Antibody Fv variants against an Orbiliaceae PLAT domain-containing protein

An aspartate on a β-strand, next to a pair of phenylalanines, stands out in this site on a PLAT domain-containing protein from Orbiliaceae. Neighbouring strands and loops add tyrosines, glycines and small polar residues. All structures and effects here come from computational prediction, and none is confirmed by experiment.

Target sequence: MASAFSITITIKNDADFPLTFTGYGGQAGSDFETYPPQVISEHSSETFKETLEEIKNSTEGNASWNMLDQENFDFVDLKLVWLSGEQPLFKAEITGDENGKYELTSTVDGSTKVNVTVTLSKK

Starting Fv: VH: QVHLVQSGSELKKPGASVKVSCKASGYNIKNLIIKWVRQAPGQGLEWMGWINAMSGEPAYAQGFTGRFVFSLDTSVDTAFLEISSLKTEDTGIYYCATADYSRFDDDGFDFNELSVWGRGTLVTVSS VL: QSVLTQPPSASGTPGQSVNISCSGSSSDTRIPGVYWYQQLPGTAPKLLIYRSKKRPSGVPDRFSGSKSDTSASLAISGLRSEDEADYYCATTGLDGLTLLFGGGTKLTVL

A model of the two together, with the target as the first chain:
């Protein structure tokens, strides 16, 4: 049975240290076709996908990963928030990074089948 | 408000098995990472590992990769710790814990914190 | 064996301030941020401090944390008899998933 909506999120870790999954926030209750990755190795990418059948099943999802910058002993937290459904929304931010060493970019494409790429890089 | 409700005390002999439960109430367990911590009598806290309740994927600390199994029954919002081939040194209090996800937006919050704890389950192994 | 070293005990009198230290296993061992937990007798631990200095809602501001590259400290001002407890620092391991506890400090309020 084909899903009416989907969001596919690719996280590119262009930093020198791994990102490790710290968990969900909120009431993410939709079917994951591919689960959020537990680890995104340095200089690597990982992809996960959530699907929905109807707009009335639209839910807010959010997830986070933590990177320990072992060179500066500084935390970098990657936080994603999305709304799945007919009017999709996506937001990504980093927090921590007290030394200001990292930047985050994202691209969002599509409407009912949304494709997101989030890239964490050193400045 | 999330609560973790743990099963009652267990008295076992060496060589037996025990299964400790940790029920999430007030929240869907599939949104949690359930962490397990041991405390032997008169000793400090010892990290055992976690299970991601969405994926079912467990991770175990060194020293807990053999006789210790984390599992789930998400239909009843319950995580389990099973210890097989019990030894007397397994005696202790076993806690489940998770992060308080209502604080997701707090500056510096990460999900590795242990801000919601069960009351602990005492497991006593004696001959 | 703990990666983090804490003094096994500390003491103070009501109204005083007390500091509980937490350091890496050697003087050159840098630690990332720390969590602090309070364990009252016969109870589960409670989170006091995360990210070395931050308090979750509901924790009084007389509990405060500080950190240098190789050590952390929990300060308790206006000490009260109900603060008598075991206090644990913890940090994340290099894998970002493992939580490593200090050995704990028993605080006595005289």
């Amino acid at each position: 049975m084909a899903s009416a909506f989907s969001i596919t999120i690719t996280i590119k870790n262009d930093a020198d240290f791994p990102l490790t999954f710290t968990g969900y926030g909120g009431q993410a209750g939709s079917d994951f076709e591919t689960y959020p990755p537990q680890v995104i190795s340095e200089h690597s990418s990982e992809t996960f996908k959530e699907t929905l059948e109807e707009i009335k099943n639209s839910t807010e999802g959010n997830a986070s990963w933590n990177m320990l910058d072992q060179e500066n002993f500084d935390f970098v937290d990657l936080k994603l928030v999305w709304l799945s459904g007919e009017q999709p929304l996506f937001k990504a931010e980093i927090t921590g990074d007290e030394n200001g060493k990292y930047e985050l970019t994202s691209t969002v494409d599509g409407s009912t089948k949304v494709n997101v790429t989030v890239t964490l890089s050193k400045k | 408000q999330v609560h973790l409700v743990q099963s009652g005390s267990e008295l076992k002999k060496p060589g037996a098995s025990v299964k400790v439960s940790c029920k999430a109430s007030g929240y869907n367990i599939k949104n949690l990472i359930i962490k397990w911590v041991r405390q032997a009598p008169g000793q400090g806290l010892e990290w055992m590992g976690w299970i991601n309740a969405m994926s079912g994927e467990p991770a175990y600390a060194q020293g807990f990769t053999g006789r210790f199994v984390f599992s789930l029954d998400t239909s009843v919002d319950t995580a389990f710790l099973e210890i097989s081939s019990l030894k007397t040194e397994d005696t202790g209090i076993y806690y489940c814990a998770t992060a308080d996800y209502s604080r997701f937006d707090d500056d510096g919050f990460d999900f590795n914190e242990l801000s919601v704890w069960g009351r602990g389950t005492l497991v006593t192994v004696s001959s | 064996q703990s990666v983090l070293t804490q003094p096994p005990s500390a003491s103070g009198t009501p109204g005083q301030s007390v500091n509980i230290s937490c350091s890496g296993s050697s003087s050159d061992t840098r630690i990332p941020g720390v969590y602090w937990y309070q364990q009252l007798p016969g109870t589960a631990p409670k989170l006091l401090i995360y990210r070395s200095k931050k308090r979750p809602s509901g924790v009084p501001d007389r509990f405060s944390g500080s950190k240098s590259d190789t050590s952390a400290s929990l300060a308790i001002s206006g000490l009260r008899s109900e603060d008598e407890a075991d206090y644990y620092c913890a940090t994340t391991g290099l894998d970002g998933l493992t939580l490593l506890f200090g050995g704990g400090t028993k605080l006595t309020v005289l």

Numbering is sequential along each chain. HC and LC mark the antibody's heavy and light chains, and residues without either label belong to the target. Each variant is built on and compared with the reference, the best design so far.

HC I33M/M54R/F104L scores below the reference. In the starting design, HC Ile33 rests on Phe21 and Gly23, HC Met54 lies against Tyr24, Phe32 and Tyr35, and HC Phe104 meets Asn62 and Lys79. The variant has no reliable placement on the target. Arginine may suit the aromatic patch less well than methionine, but the substitutions cannot be separated.

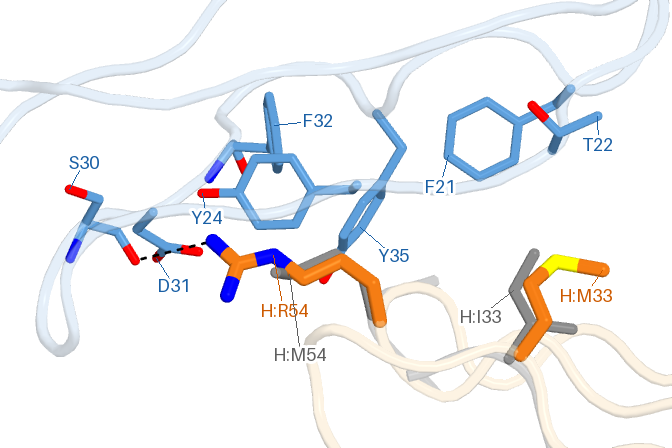
HC M54R and I33M near Phe21, Tyr24, Phe32 and Tyr35, with old side chains gray, new ones orange and target residues blue. In every panel, a dashed line is a polar contact in that particular model; the text follows the consensus of the predictions, so the two can differ.

HC N112E with LC P32R ranks worse. HC Asn112 only grazes Thr22, whereas LC Pro32 nestles against Leu68, Phe73 and Phe75. The binding mode becomes uncertain, plausibly because a long, charged side chain replaces a compact ring on a hydrophobic surface, though the glutamate may contribute.

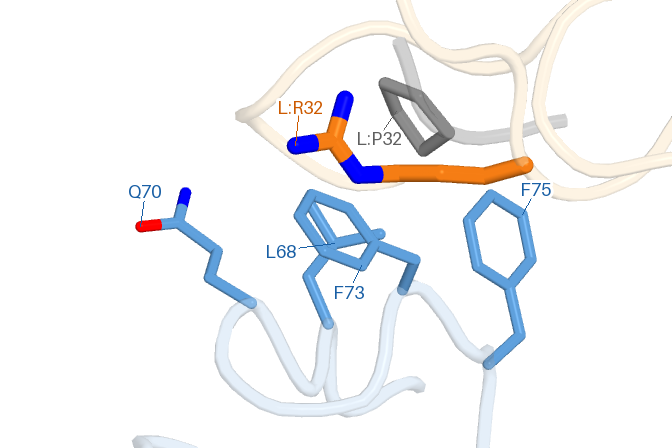
LC P32R beside Leu68, Gln70, Phe73 and Phe75.

For LC I31V/R51T, predicted binding is weaker. LC Ile31 hardly reaches Phe73, but LC Arg51 lies on Phe75 and forms a salt bridge with Asp77. No dependable pose remains. Threonine has neither arginine's reach nor its charge, making it the likelier cause.

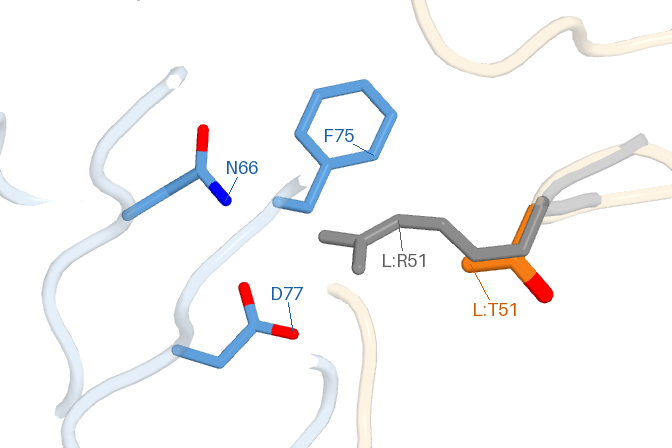
LC R51T near Asn66, Phe75 and Asp77, with the variant laid onto the earlier design's pose.

HC D106Y/G108S with LC G33K has a negative predicted effect. HC Asp106 brushes Lys79, LC Gly33 brushes Phe75, and HC Gly108 makes no lasting contact. Such marginal contacts do not explain why the variant's placement is unresolved, although replacing glycines can strain loops.

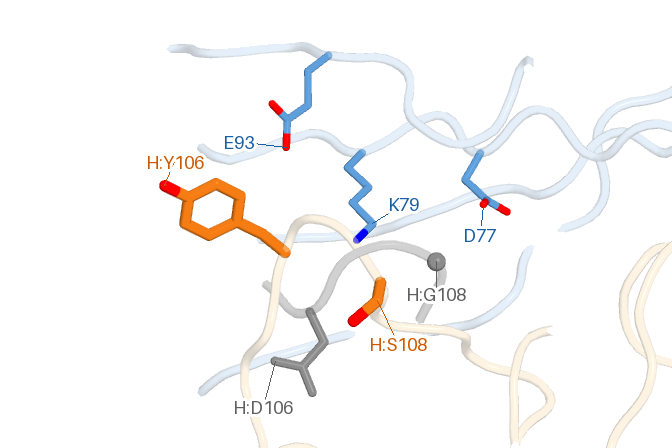
HC D106Y and G108S near Asp77, Lys79 and Glu93, with the variant laid onto the earlier design's pose.

HC F104L with LC D95Y is predicted to weaken binding. The pair removes the ring that meets Asn62 and Lys79, and puts a bulky tyrosine where LC Asp95 skims Thr20. The model finds no convincing arrangement, and either substitution could be responsible.

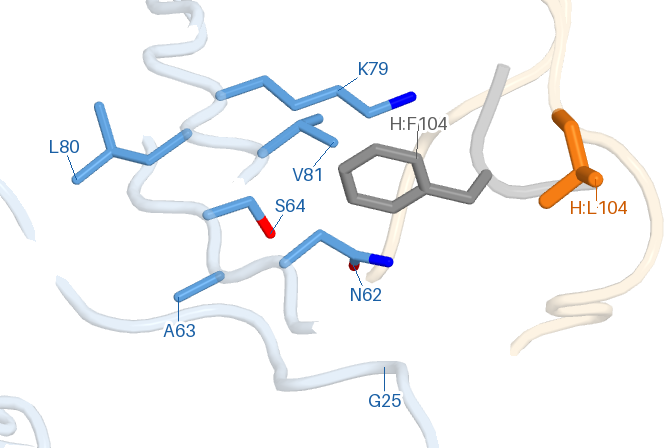
HC F104L among Asn62, Ala63, Ser64 and Lys79.

LC L94N/D95Y also scores below the reference. LC Leu94, which leans on Gln70, becomes smaller and polar, and the complex is again poorly defined. Tyrosine at LC 95 is common to this variant and the previous one, which casts suspicion on it without isolating it.

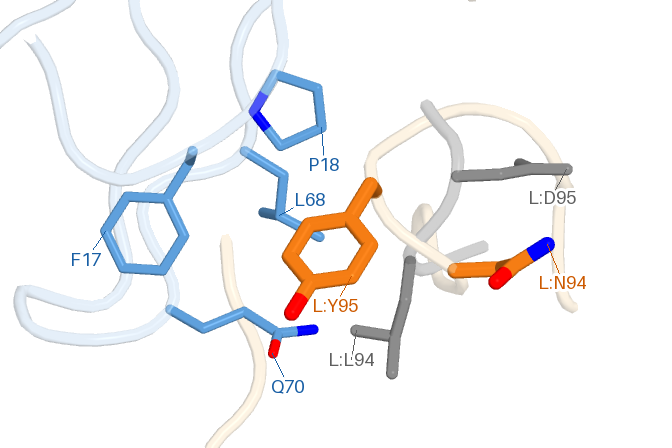
LC L94N and D95Y near Phe17, Pro18, Leu68 and Gln70.

HC N28W is predicted to strengthen binding. HC Asn28 has no steady partner, while the tryptophan packs against Ala28 in a target loop. HC Asn31 also gains contact with Tyr24, and HC Met54 with Pro36. The broad indole probably covers surface that asparagine cannot reach. This variant becomes the reference.

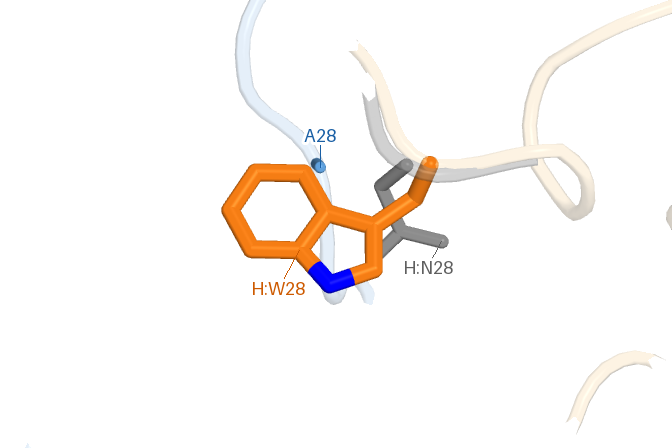
HC N28W beside Ala28.

HC A99H/Y101F ranks better. HC 99 makes no stable target contact as either residue. HC Phe101 keeps the tyrosine's contacts with Tyr24 and Gly25 and adds Gly23 and Ser64, so a ring without a hydroxyl may settle more easily on this flat stretch. HC Asp110 now meets Asn66 and loses its close, presumably repulsive approach to Asp77. HC Phe104 gives up its backbone hydrogen bond to Lys79, and HC Phe111 leaves Thr22. Neither substitution is isolated, and both carry forward.

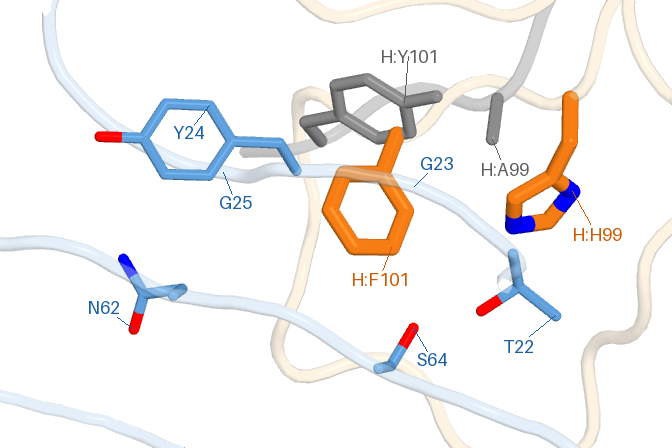
HC Y101F and A99H with Gly23, Tyr24, Gly25 and Ser64.

HC W28N/I33Y scores far below the reference. It removes the tryptophan, by now against both Gln27 and Ala28, and enlarges the isoleucine resting on Phe21. No trustworthy pose results. The starting design docks with asparagine at HC 28, so crowding by the tyrosine may add to the loss of the indole.

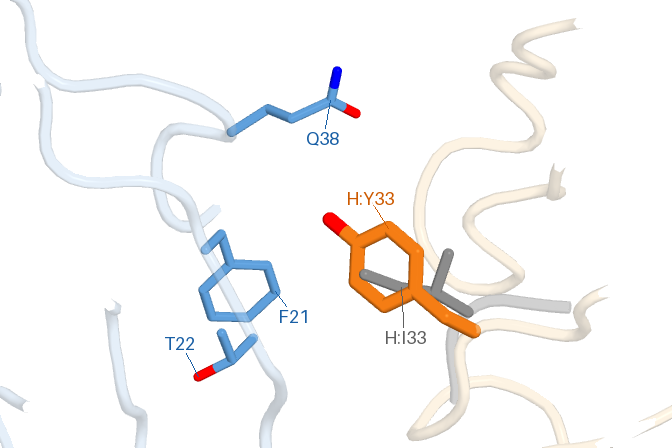
HC I33Y near Phe21, Thr22 and Gln38.

With LC R51I alone, predicted binding is much weaker. The arginine's packing on Phe75 and salt bridge with Asp77 give way to an unresolved complex. Isoleucine is hydrophobic but short and uncharged, which suggests that a greasy side chain is not enough here.

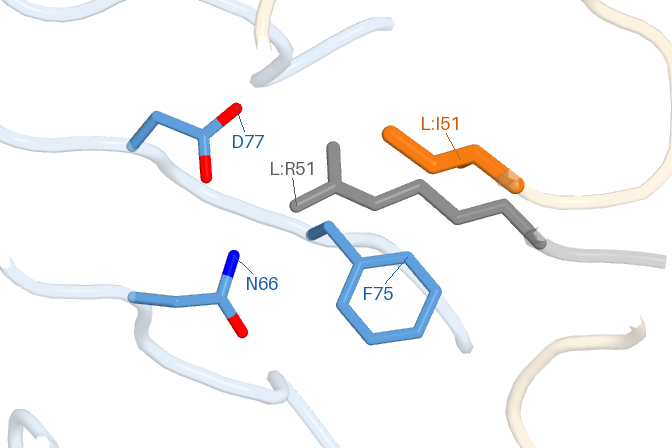
LC R51I near Asn66, Phe75 and Asp77.

HC F104L alone ranks about level with the reference. The phenylalanine touches Asn62, Ala63 and Lys79, while leucine keeps only Asn62, and HC Phe101 loses Ser64. These contacts appear to matter little. The earlier losses involving F104L therefore more likely reflect its companion substitutions, although the background differs. The reference keeps phenylalanine.

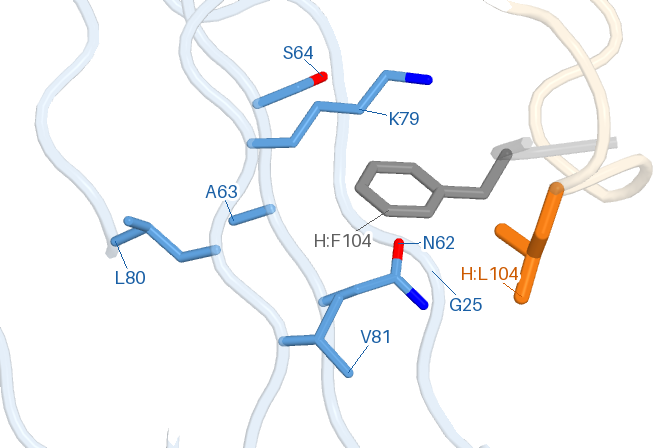
HC F104L with Asn62, Ala63, Ser64 and Lys79.

HC F104V with LC R51K has a strongly negative predicted effect. Valine shortens the side chain facing Asn62, Ala63 and Lys79, lysine replaces the arginine at Phe75 and Asp77, and the Fv no longer docks consistently. Since leucine is tolerated at HC 104, lysine is the stronger suspect, though valine is untested alone. It keeps the charge but lacks the flat guanidinium group, which can lie against a ring while pairing with a carboxylate.

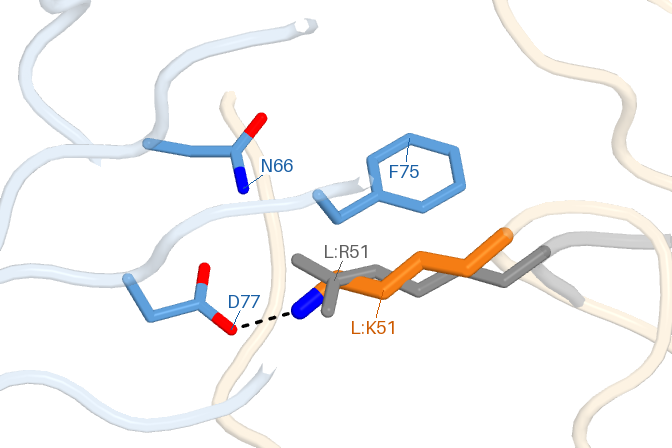
LC R51K near Asn66, Phe75 and Asp77.

HC S55T with LC T92I/G96Q scores far above the reference. HC Thr55 stays on Tyr35, as the serine does. LC Ile92 reaches Phe75, where threonine has no steady contact. LC Gly96 only skirts Thr20, but glutamine hydrogen-bonds to it and to the backbone of Pro18 and Leu68, and packs against Thr20, Met67 and Leu68. Elsewhere, HC Tyr27 gains Gly25, HC Phe104 regains its backbone bond to Lys79, and HC Phe101 loses Ser64. The amide's hydrogen bonds and the added hydrophobic cover plausibly explain the gain, though their shares are unknown. All three substitutions enter the reference.

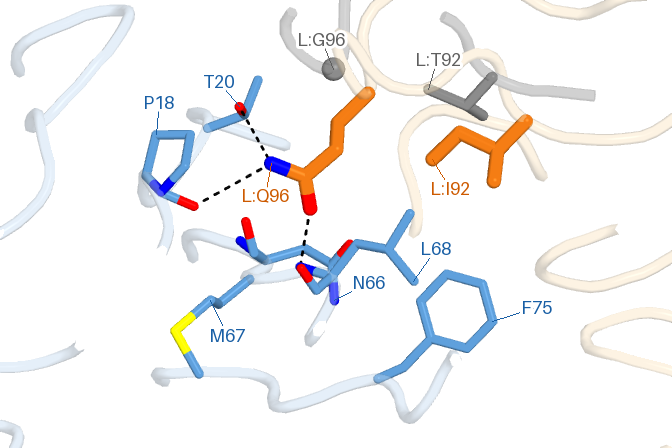
LC G96Q and T92I with Pro18, Thr20, Met67, Leu68 and Phe75.

The predicted effect of HC N112A/E113L is positive. Neither position holds a contact with the target before or after. HC Phe101 recovers Ser64, while HC Phe104 lets go of Asn62, Ala63 and Lys79. The contacts do not account for the gain, which may come from a change in CDR-H3 shape or from removing a negative charge. The pair is retained.

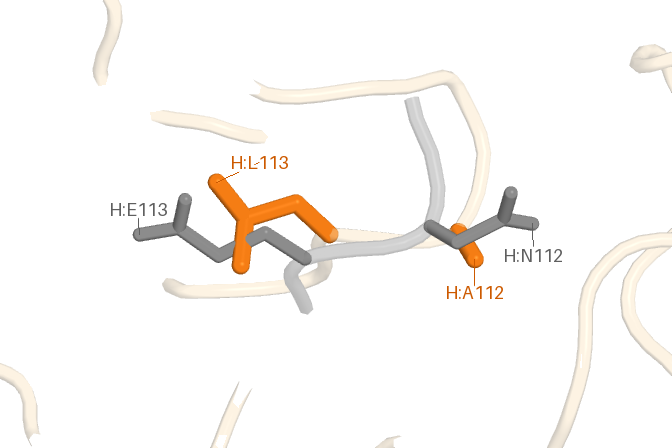
HC N112A and E113L, with no target residue close enough to be drawn.

HC F104W leaves the score essentially unchanged. The phenylalanine now has no persistent contact, whereas tryptophan reaches Asn62, Ser64 and Lys79, and HC Phe101 loses Asn62. As with leucine, altered packing at this position seems to make little difference, and the reference stands.

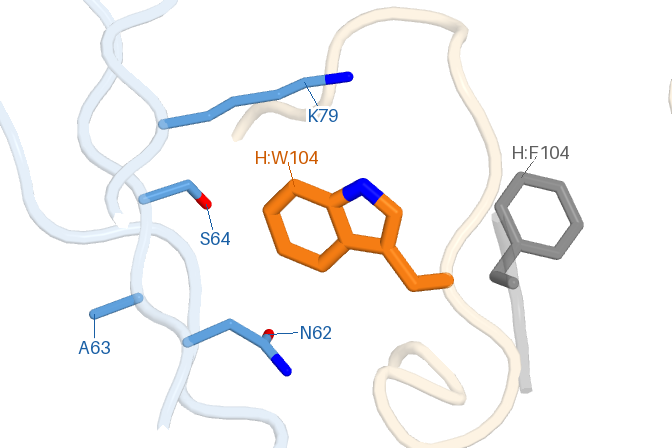
HC F104W beside Asn62, Ala63, Ser64 and Lys79.

The best design overall carries HC N28W/S55T/A99H/Y101F/N112A/E113L and LC T92I/G96Q. It ranks far better than the start, and its interface is predicted with confidence.

Final Fv: VH: QVHLVQSGSELKKPGASVKVSCKASGYWIKNLIIKWVRQAPGQGLEWMGWINAMTGEPAYAQGFTGRFVFSLDTSVDTAFLEISSLKTEDTGIYYCATHDFSRFDDDGFDFALLSVWGRGTLVTVSS VL: QSVLTQPPSASGTPGQSVNISCSGSSSDTRIPGVYWYQQLPGTAPKLLIYRSKKRPSGVPDRFSGSKSDTSASLAISGLRSEDEADYYCATIGLDQLTLLFGGGTKLTVL

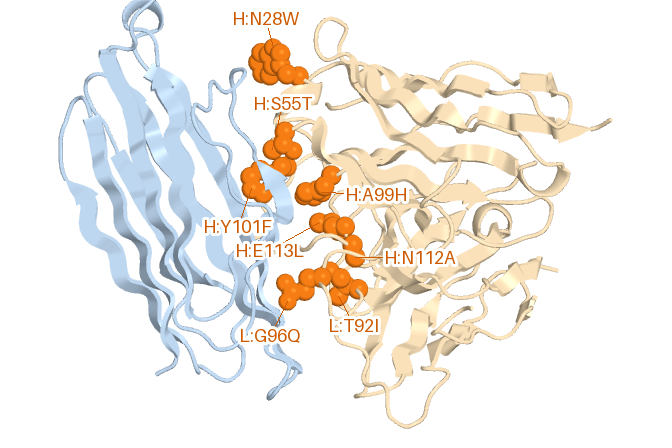
The whole final complex, with the target pale blue, the binder pale orange and side chains that differ from the start as orange spheres.

The predictions favor arginine at LC 51, lying on Phe75 and paired with Asp77. Every variant replacing it ranks worse, though only isoleucine is tested alone. Around it, they favor compact hydrophobic side chains, LC Pro32 and Ile92, on the patch formed by Leu68, Phe73 and Phe75. The best design also has glutamine at LC 96, long enough to hydrogen-bond with Thr20 and, in the final model, the backbone of Asn66 and Leu68.

On the heavy chain, the predictions favor tryptophan at HC 28 against the Gln27–Ala28 loop, phenylalanine at HC 101 across Gly23 to Gly25, isoleucine at HC 33 on Phe21, and flexible, uncharged methionine at HC 54 among Tyr24, Phe32 and Tyr35. Only the tryptophan is supported by a single substitution. HC 104 accepts leucine, phenylalanine or tryptophan with little predicted difference. Judging from combined variants, the things to avoid are arginine on the hydrophobic patches facing HC 54 and LC 32, tyrosine at HC 33 or LC 95, and possibly an acidic side chain close to Asp77.